# A nanobody against an NAD(P)-dependent oxidoreductase

The surface this nanobody covers is a helical stretch with neighbouring loops and part of a strand, where nonpolar side chains lie among charged ones. It belongs to an NAD(P)-dependent oxidoreductase from Gammaproteobacteria, and the sequence may represent just one domain.

Target: MTHRQKKIGFIGIGLMGKPMCLRLLAAGFSVTVWNRSAAKLKPVLDAGATAATSVADLVRQSDVLLLCLADTAVVEMISRTQIFPHVTANTLMIDLSSIAPEATRQLADEAQQVGARWVDAPVSGGTKGAESGTLAIMAGG

Starting nanobody: QVQLQESGGGLVQAGGSLRLSCAVSGITDDDYYGYWYRQAPGKQRELVAIISDDVPPYYADSAKGRFTISRDNTKNTVYLQMDNLKPEDTAVYYCNAYIDDTYYWGQGTQVTVSS

The two are predicted to dock like this:
């Protein structure tokens, strides 16, 4: 019920992000997507996702943000310069990326300062495990 | 075959400036993350800056206000302008690029800042 009404923003449609996004779409979620290389969006757009023109615009329209980005440095850059400045409500951020634990703690603290909540759910155990954890987090909230 | 070649390192007095270059060859698409990292003796490699086409450049705290990352897509070259250099900036500086889900590293260029 509540998860079906939530607007999902998905940032990072690469090797790991693409299959996760496709599973969310197949589960019936409404997903807006952004990727540094817009060409990589085609498979998820064909599956029913909507492209955002910028991360800032995606953030403003999303209740839940999923991040699946290359590394710690990119997660920090996108979060600090493109996400945190544009959070306008209680936003649930779910980081699917594999990043340094110290960075996760810092980013979670920074997210809280702007009214967001940061949850670490890396895909290191496989996309099915990360999908199940993400869905459970969304249902619990 | 993708290759990264750094240049522009050297010895400079404190307060001085250097411009590092990283020539990126063997690519068919200039849509990538470009990074500068550095590693001082006995320390871990640390991020200095990131550049891409889609968002503003990002800097580590140690680099903010003094260093500027930029790139010239016509030359496929990533630059790091380093101003007001301090002895603690002494390190080997590495260019790094993330292209099509693969990381590529240069061999590094030494920067030495003397007092």

Every structure and change in binding described here comes from a computer model assessing predicted interfaces, not from measurement. Residues are numbered sequentially along each chain, without an antibody numbering scheme. Each candidate is built from and compared with the reference, meaning the best design so far, beginning with the starting nanobody.

## 1. What follows from changing binder tyrosine 103 to glutamate?

The candidate scores far below the reference. In CDR3, Tyr103 lies against target Asp71 and hydrogen bonds to both that residue and the backbone of Ala70. With glutamate, no reliable binding pose emerges. Removing the ring and placing a negative charge beside Asp71 are both plausible causes.

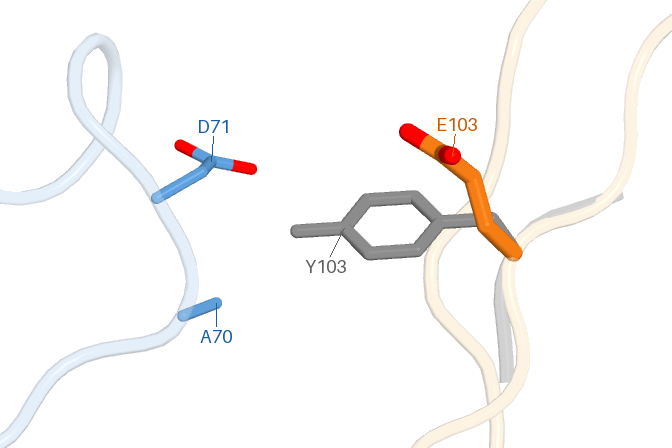
Tyrosine 103 to glutamate, overlaid on the reference pose near Ala70 and Asp71, with the old side chain gray, the new one orange and target residues blue. Dashes in these pictures mark polar contacts in a single prediction; the text goes by what most predictions agree on, which may be fewer bonds.

## 2. How does binder tyrosine 103 to phenylalanine compare?

It scores level with the reference, so tyrosine stays. Phenylalanine lacks the hydroxyl and forms no hydrogen bonds here, but still rests against target Ala70 and Asp71. This suggests that the ring supplies most of the position's value.

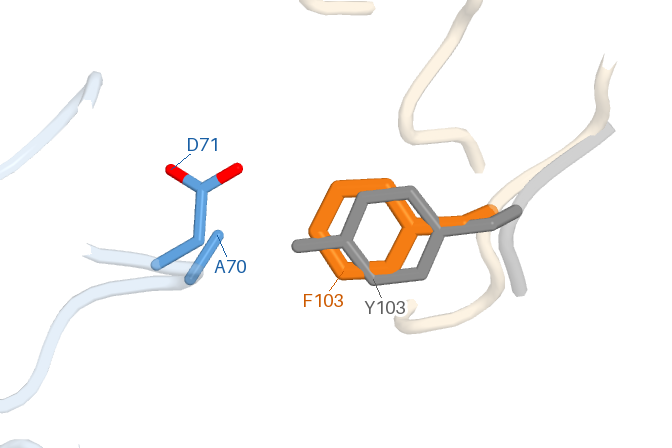
Tyrosine 103 to phenylalanine, with target Ala70 and Asp71.

## 3. What happens on mutating binder tyrosine 35 to methionine?

The mutation is computed to be strongly unfavorable. Tyr35, in CDR1, hydrogen bonds to target Asp71 and presses against Asp71 and Val74. The methionine candidate cannot be placed with confidence. A flexible thioether probably replaces neither the rigid ring nor its hydrogen bond donor, though their roles are not separated here.

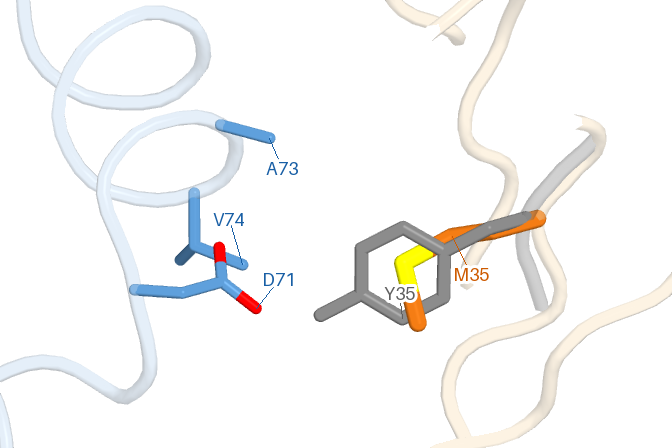
Tyrosine 35 to methionine, overlaid on the reference pose near target Asp71, Ala73 and Val74.

## 4. What does binder tyrosine 58 to asparagine do?

It scores above the reference, and Asn58 is carried forward. The CDR2 tyrosine spans target Glu76, Met77 and Arg80, hydrogen bonding to the arginine, whereas asparagine reaches only Met77. Elsewhere, binder Tyr35 gains contact with target Ala73, binder Ile50 with Val74, and binder Pro56 with Thr81. The smaller side chain may let its neighbours settle closer to the helix.

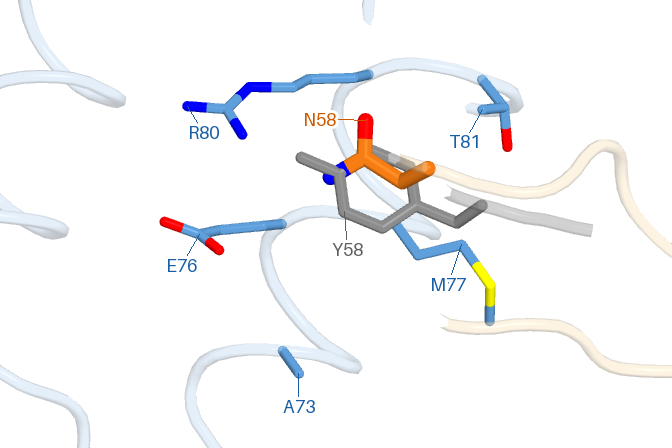
Tyrosine 58 to asparagine, with target Ala73, Glu76, Met77, Arg80 and Thr81.

## 5. How does binder valine 55 to methionine fare?

The candidate is superior by the score and becomes the reference. Both side chains at this CDR2 position touch target Met77, Ile78 and Gln82, so the contacts alone do not explain the gain. Longer, more flexible methionine may fill this largely nonpolar patch more snugly.

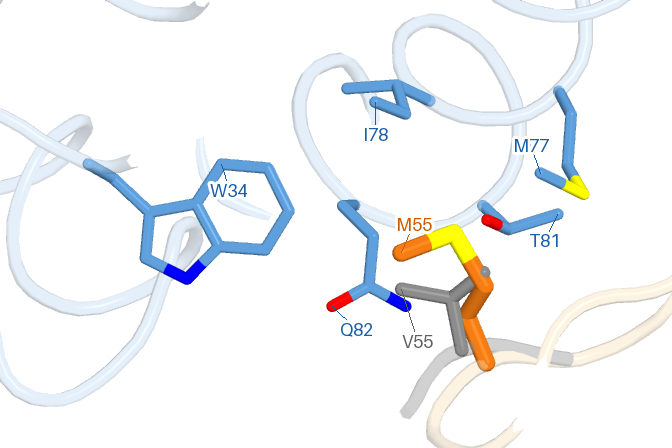
Valine 55 to methionine, with target Trp34, Met77, Ile78, Thr81 and Gln82.

## 6. What is the effect of binder tyrosine 103 to histidine?

This mutation is computed to be unfavorable and is dropped. Histidine keeps the hydrogen bond that tyrosine makes to target Asp71, while binder Ser52 loses contact with target Met77. Alongside the glutamate and phenylalanine results, this suggests that a larger, less polar ring matters more than the hydrogen bond.

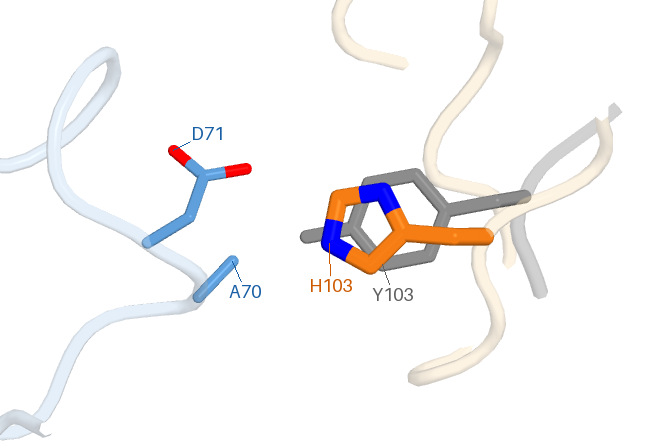
Tyrosine 103 to histidine, with target Ala70 and Asp71.

## 7. Where does binder tyrosine 33 to leucine leave the design?

It scores far below the reference. Tyr33, in CDR1, bridges target Arg36, Val74 and Met77, but leucine touches only Arg36. Binder Asp31 also loses its packing against Arg36, and binder Ser52 its contact with Met77. A broad aromatic ring seems necessary to span the gap between the target's loop and helix.

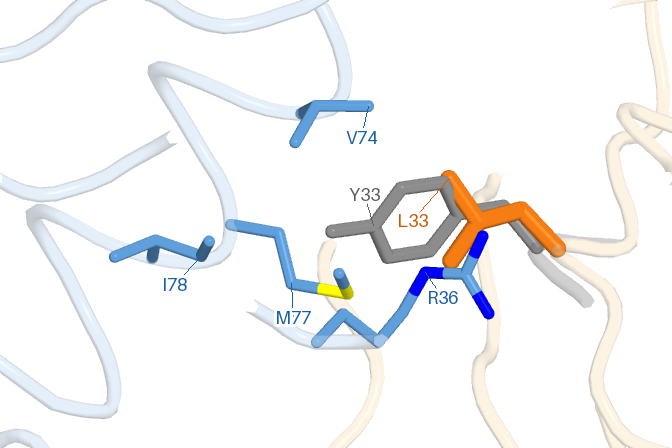
Tyrosine 33 to leucine, with target Arg36, Val74, Met77 and Ile78.

## 8. What comes of pairing binder tyrosine 32 to histidine with isoleucine 51 to glutamate?

The pair is inferior by the score and is not kept. In CDR1, Tyr32 only grazes target Arg36, whereas His32 makes a backbone hydrogen bond to it, and binder Asp31 gains contact with target Ser37. Position 51, in CDR2, hardly meets target Met77 either way. These contacts do not explain the decline, which cannot be assigned to either mutation alone.

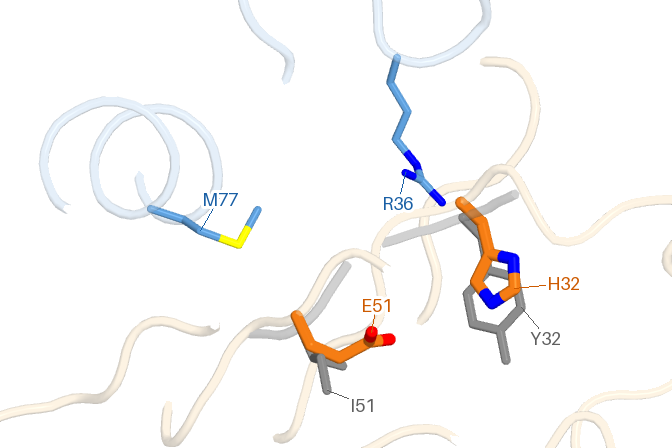
Tyrosine 32 to histidine and isoleucine 51 to glutamate, with target Arg36 and Met77.

## 9. How do binder aspartate 31 to asparagine and tyrosine 98 to asparagine work together?

The combination is computed to be favorable, and both mutations enter the reference. In CDR1, Asn31 gives up aspartate's salt bridge to target Arg36, keeps the packing and backbone hydrogen bond, and adds a bond to the arginine's backbone. In CDR3, position 98 trades contact with target Ala70 for a hydrogen bond to Arg36.

Binder Asp101 now forms a salt bridge with Arg36, while binder Met55 loses touch with target Met77. The rearranged polar network may explain the gain, but neither mutation is tested separately.

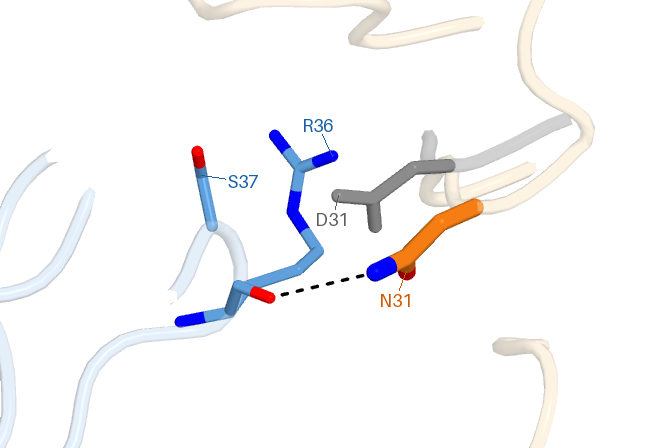
Aspartate 31 to asparagine, with target Arg36 and Ser37.

## 10. What results from binder tyrosine 32 to alanine plus serine 52 to tyrosine?

The candidate is greatly inferior by the score. Position 32 remains marginal to target Arg36. In CDR2, Ser52 touches only target Met77, while Tyr52 also reaches Arg36, Val74 and Ile78. Binder Asp53 gains contact with Arg36, and binder Met55 with Met77.

However, binder Asn31 loses its bond to the Arg36 backbone, and binder Tyr33 and Pro56 come away from Met77 and Thr81, respectively. The new ring may crowd out established contacts, although removing the ring at 32 could also contribute.

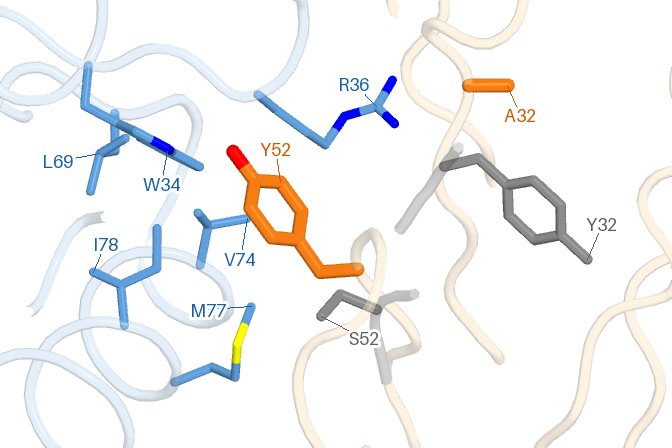
Serine 52 to tyrosine and tyrosine 32 to alanine, with target residues including Arg36, Val74, Met77 and Ile78.

## 11. What does binder aspartate 53 to arginine bring?

It scores above the reference and is adopted. Neither side chain at this CDR2 position holds a lasting contact with the target, so there is no direct explanation at the interface. Reversing the charge might alter the loop's shape or its longer-range electrostatics.

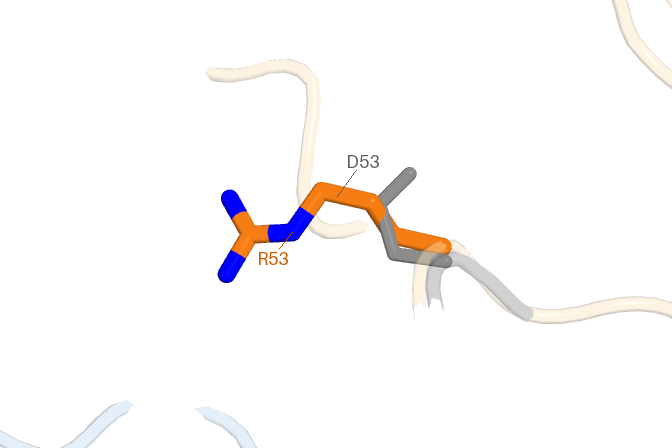
Aspartate 53 to arginine, with no target residue near enough to draw.

## 12. What happens when binder asparagine 58 to tyrosine restores the original residue?

The reversal is computed to be unfavorable, so Asn58 stays. Besides touching target Met77, tyrosine recovers contact with Glu76 and Arg80, including the hydrogen bond, and binder Asn31 gains a backbone bond to target Arg36. Yet binder Ser52, Met55 and Pro56 lose Met77, Trp34 and Thr81, respectively. As in candidate 4, bulk here appears to cost neighbouring contacts.

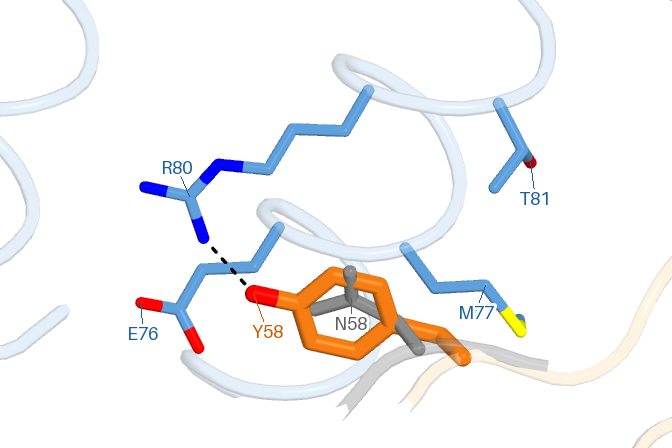
Asparagine 58 to tyrosine, with target Glu76, Met77, Arg80 and Thr81.

## 13. How does binder serine 52 to alanine turn out?

The mutation is computed to be roughly neutral, and serine is retained. Both small side chains touch target Met77, and with alanine, binder Met55 reaches it too. The serine hydroxyl therefore seems dispensable.

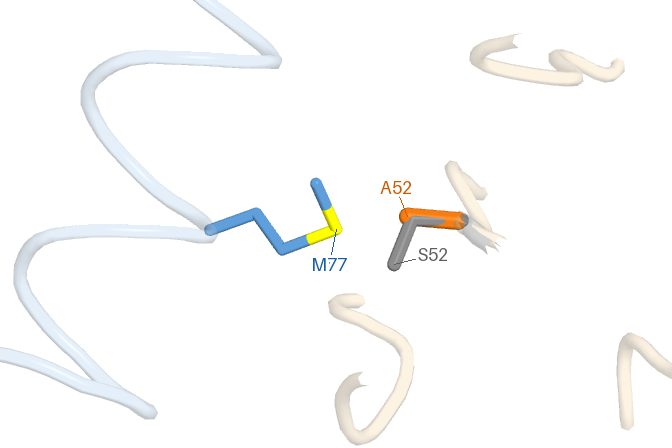
Serine 52 to alanine, with target Met77.

## 14. What is the outcome of binder isoleucine 51 to tyrosine?

The candidate scores below the reference and is set aside. Either residue scarcely brushes target Met77, and binder Asn31 gains a backbone hydrogen bond to target Arg36, so the contacts leave the drop unexplained. Isoleucine may support CDR2 from within the nanobody, which would also fit the result of the pair containing Glu51.

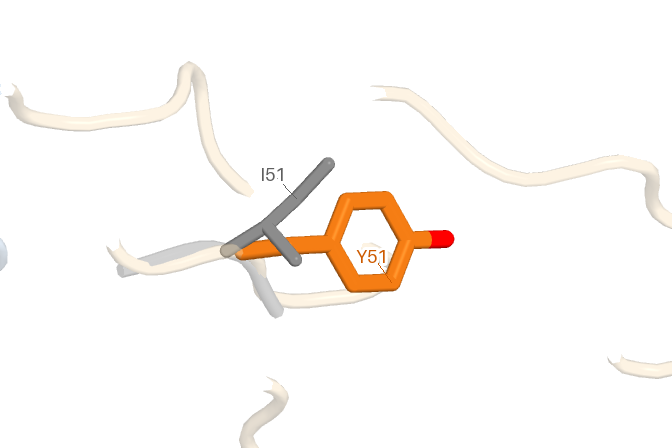
Isoleucine 51 to tyrosine, with no target residue near enough to draw.

## 15. How does binder tyrosine 32 to phenylalanine score?

It is about even with the reference, which stays unchanged. Both rings make only glancing contact with target Arg36, so the hydroxyl appears to add little.

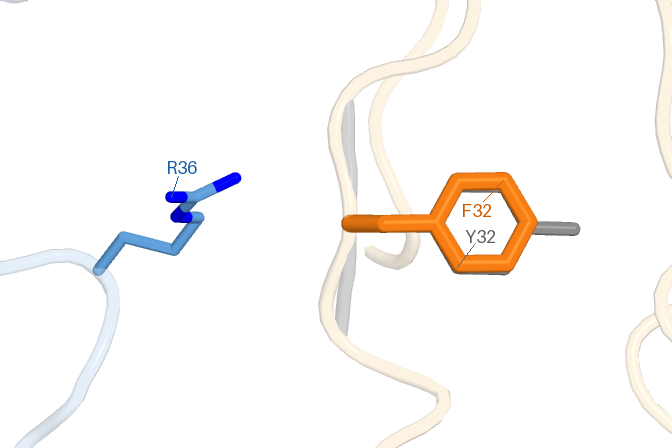
Tyrosine 32 to phenylalanine, with target Arg36.

## The resulting design and what the target favors

Candidate 11 is the best overall, scoring far above the starting nanobody with a confidently predicted interface. It carries Asn31, Arg53, Met55, Asn58 and Asn98.

Final nanobody: QVQLQESGGGLVQAGGSLRLSCAVSGITDDNYYGYWYRQAPGKQRELVAIISRDMPPNYADSAKGRFTISRDNTKNTVYLQMDNLKPEDTAVYYCNANIDDTYYWGQGTQVTVSS

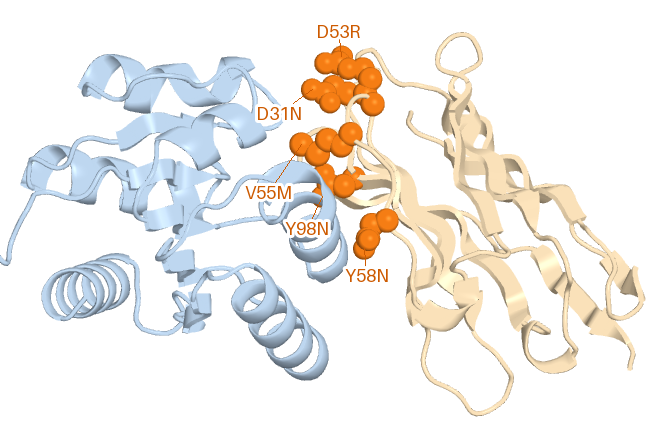
The whole final complex, with the target pale blue, the binder pale orange and side chains that differ from the start shown as orange spheres.

The predictions favor aromatic binder residues at three positions: Tyr33 across target Arg36, Val74 and Met77, Tyr35 against Asp71 and Ala73, and tyrosine or phenylalanine at 103 beside Asp71. Along the target's helical face, they favor nonpolar packing, with binder Met55 against Trp34, Ile78 and Gln82, accompanied by the unvaried Leu47, Ile50 and Pro56. Compact side chains suit the approach to Met77: asparagine at 58, and serine or alanine at 52.

The target's basic residues take polar partners in the model. Binder Asn31 and Asn98, favored as a pair, hydrogen bond to Arg36, while binder Asp100 and Asp101 form salt bridges with Lys40, and Asp101 also with Arg36. Arginine is preferred to aspartate at binder position 53, for reasons that remain unclear.

The predictions argue against losing the rings at 33 and 35, placing glutamate or histidine at 103, replacing Ile51, and adding bulk at 58 or probably 52. A larger side chain's extra contacts seem worthwhile only when its neighbours can keep their own fit.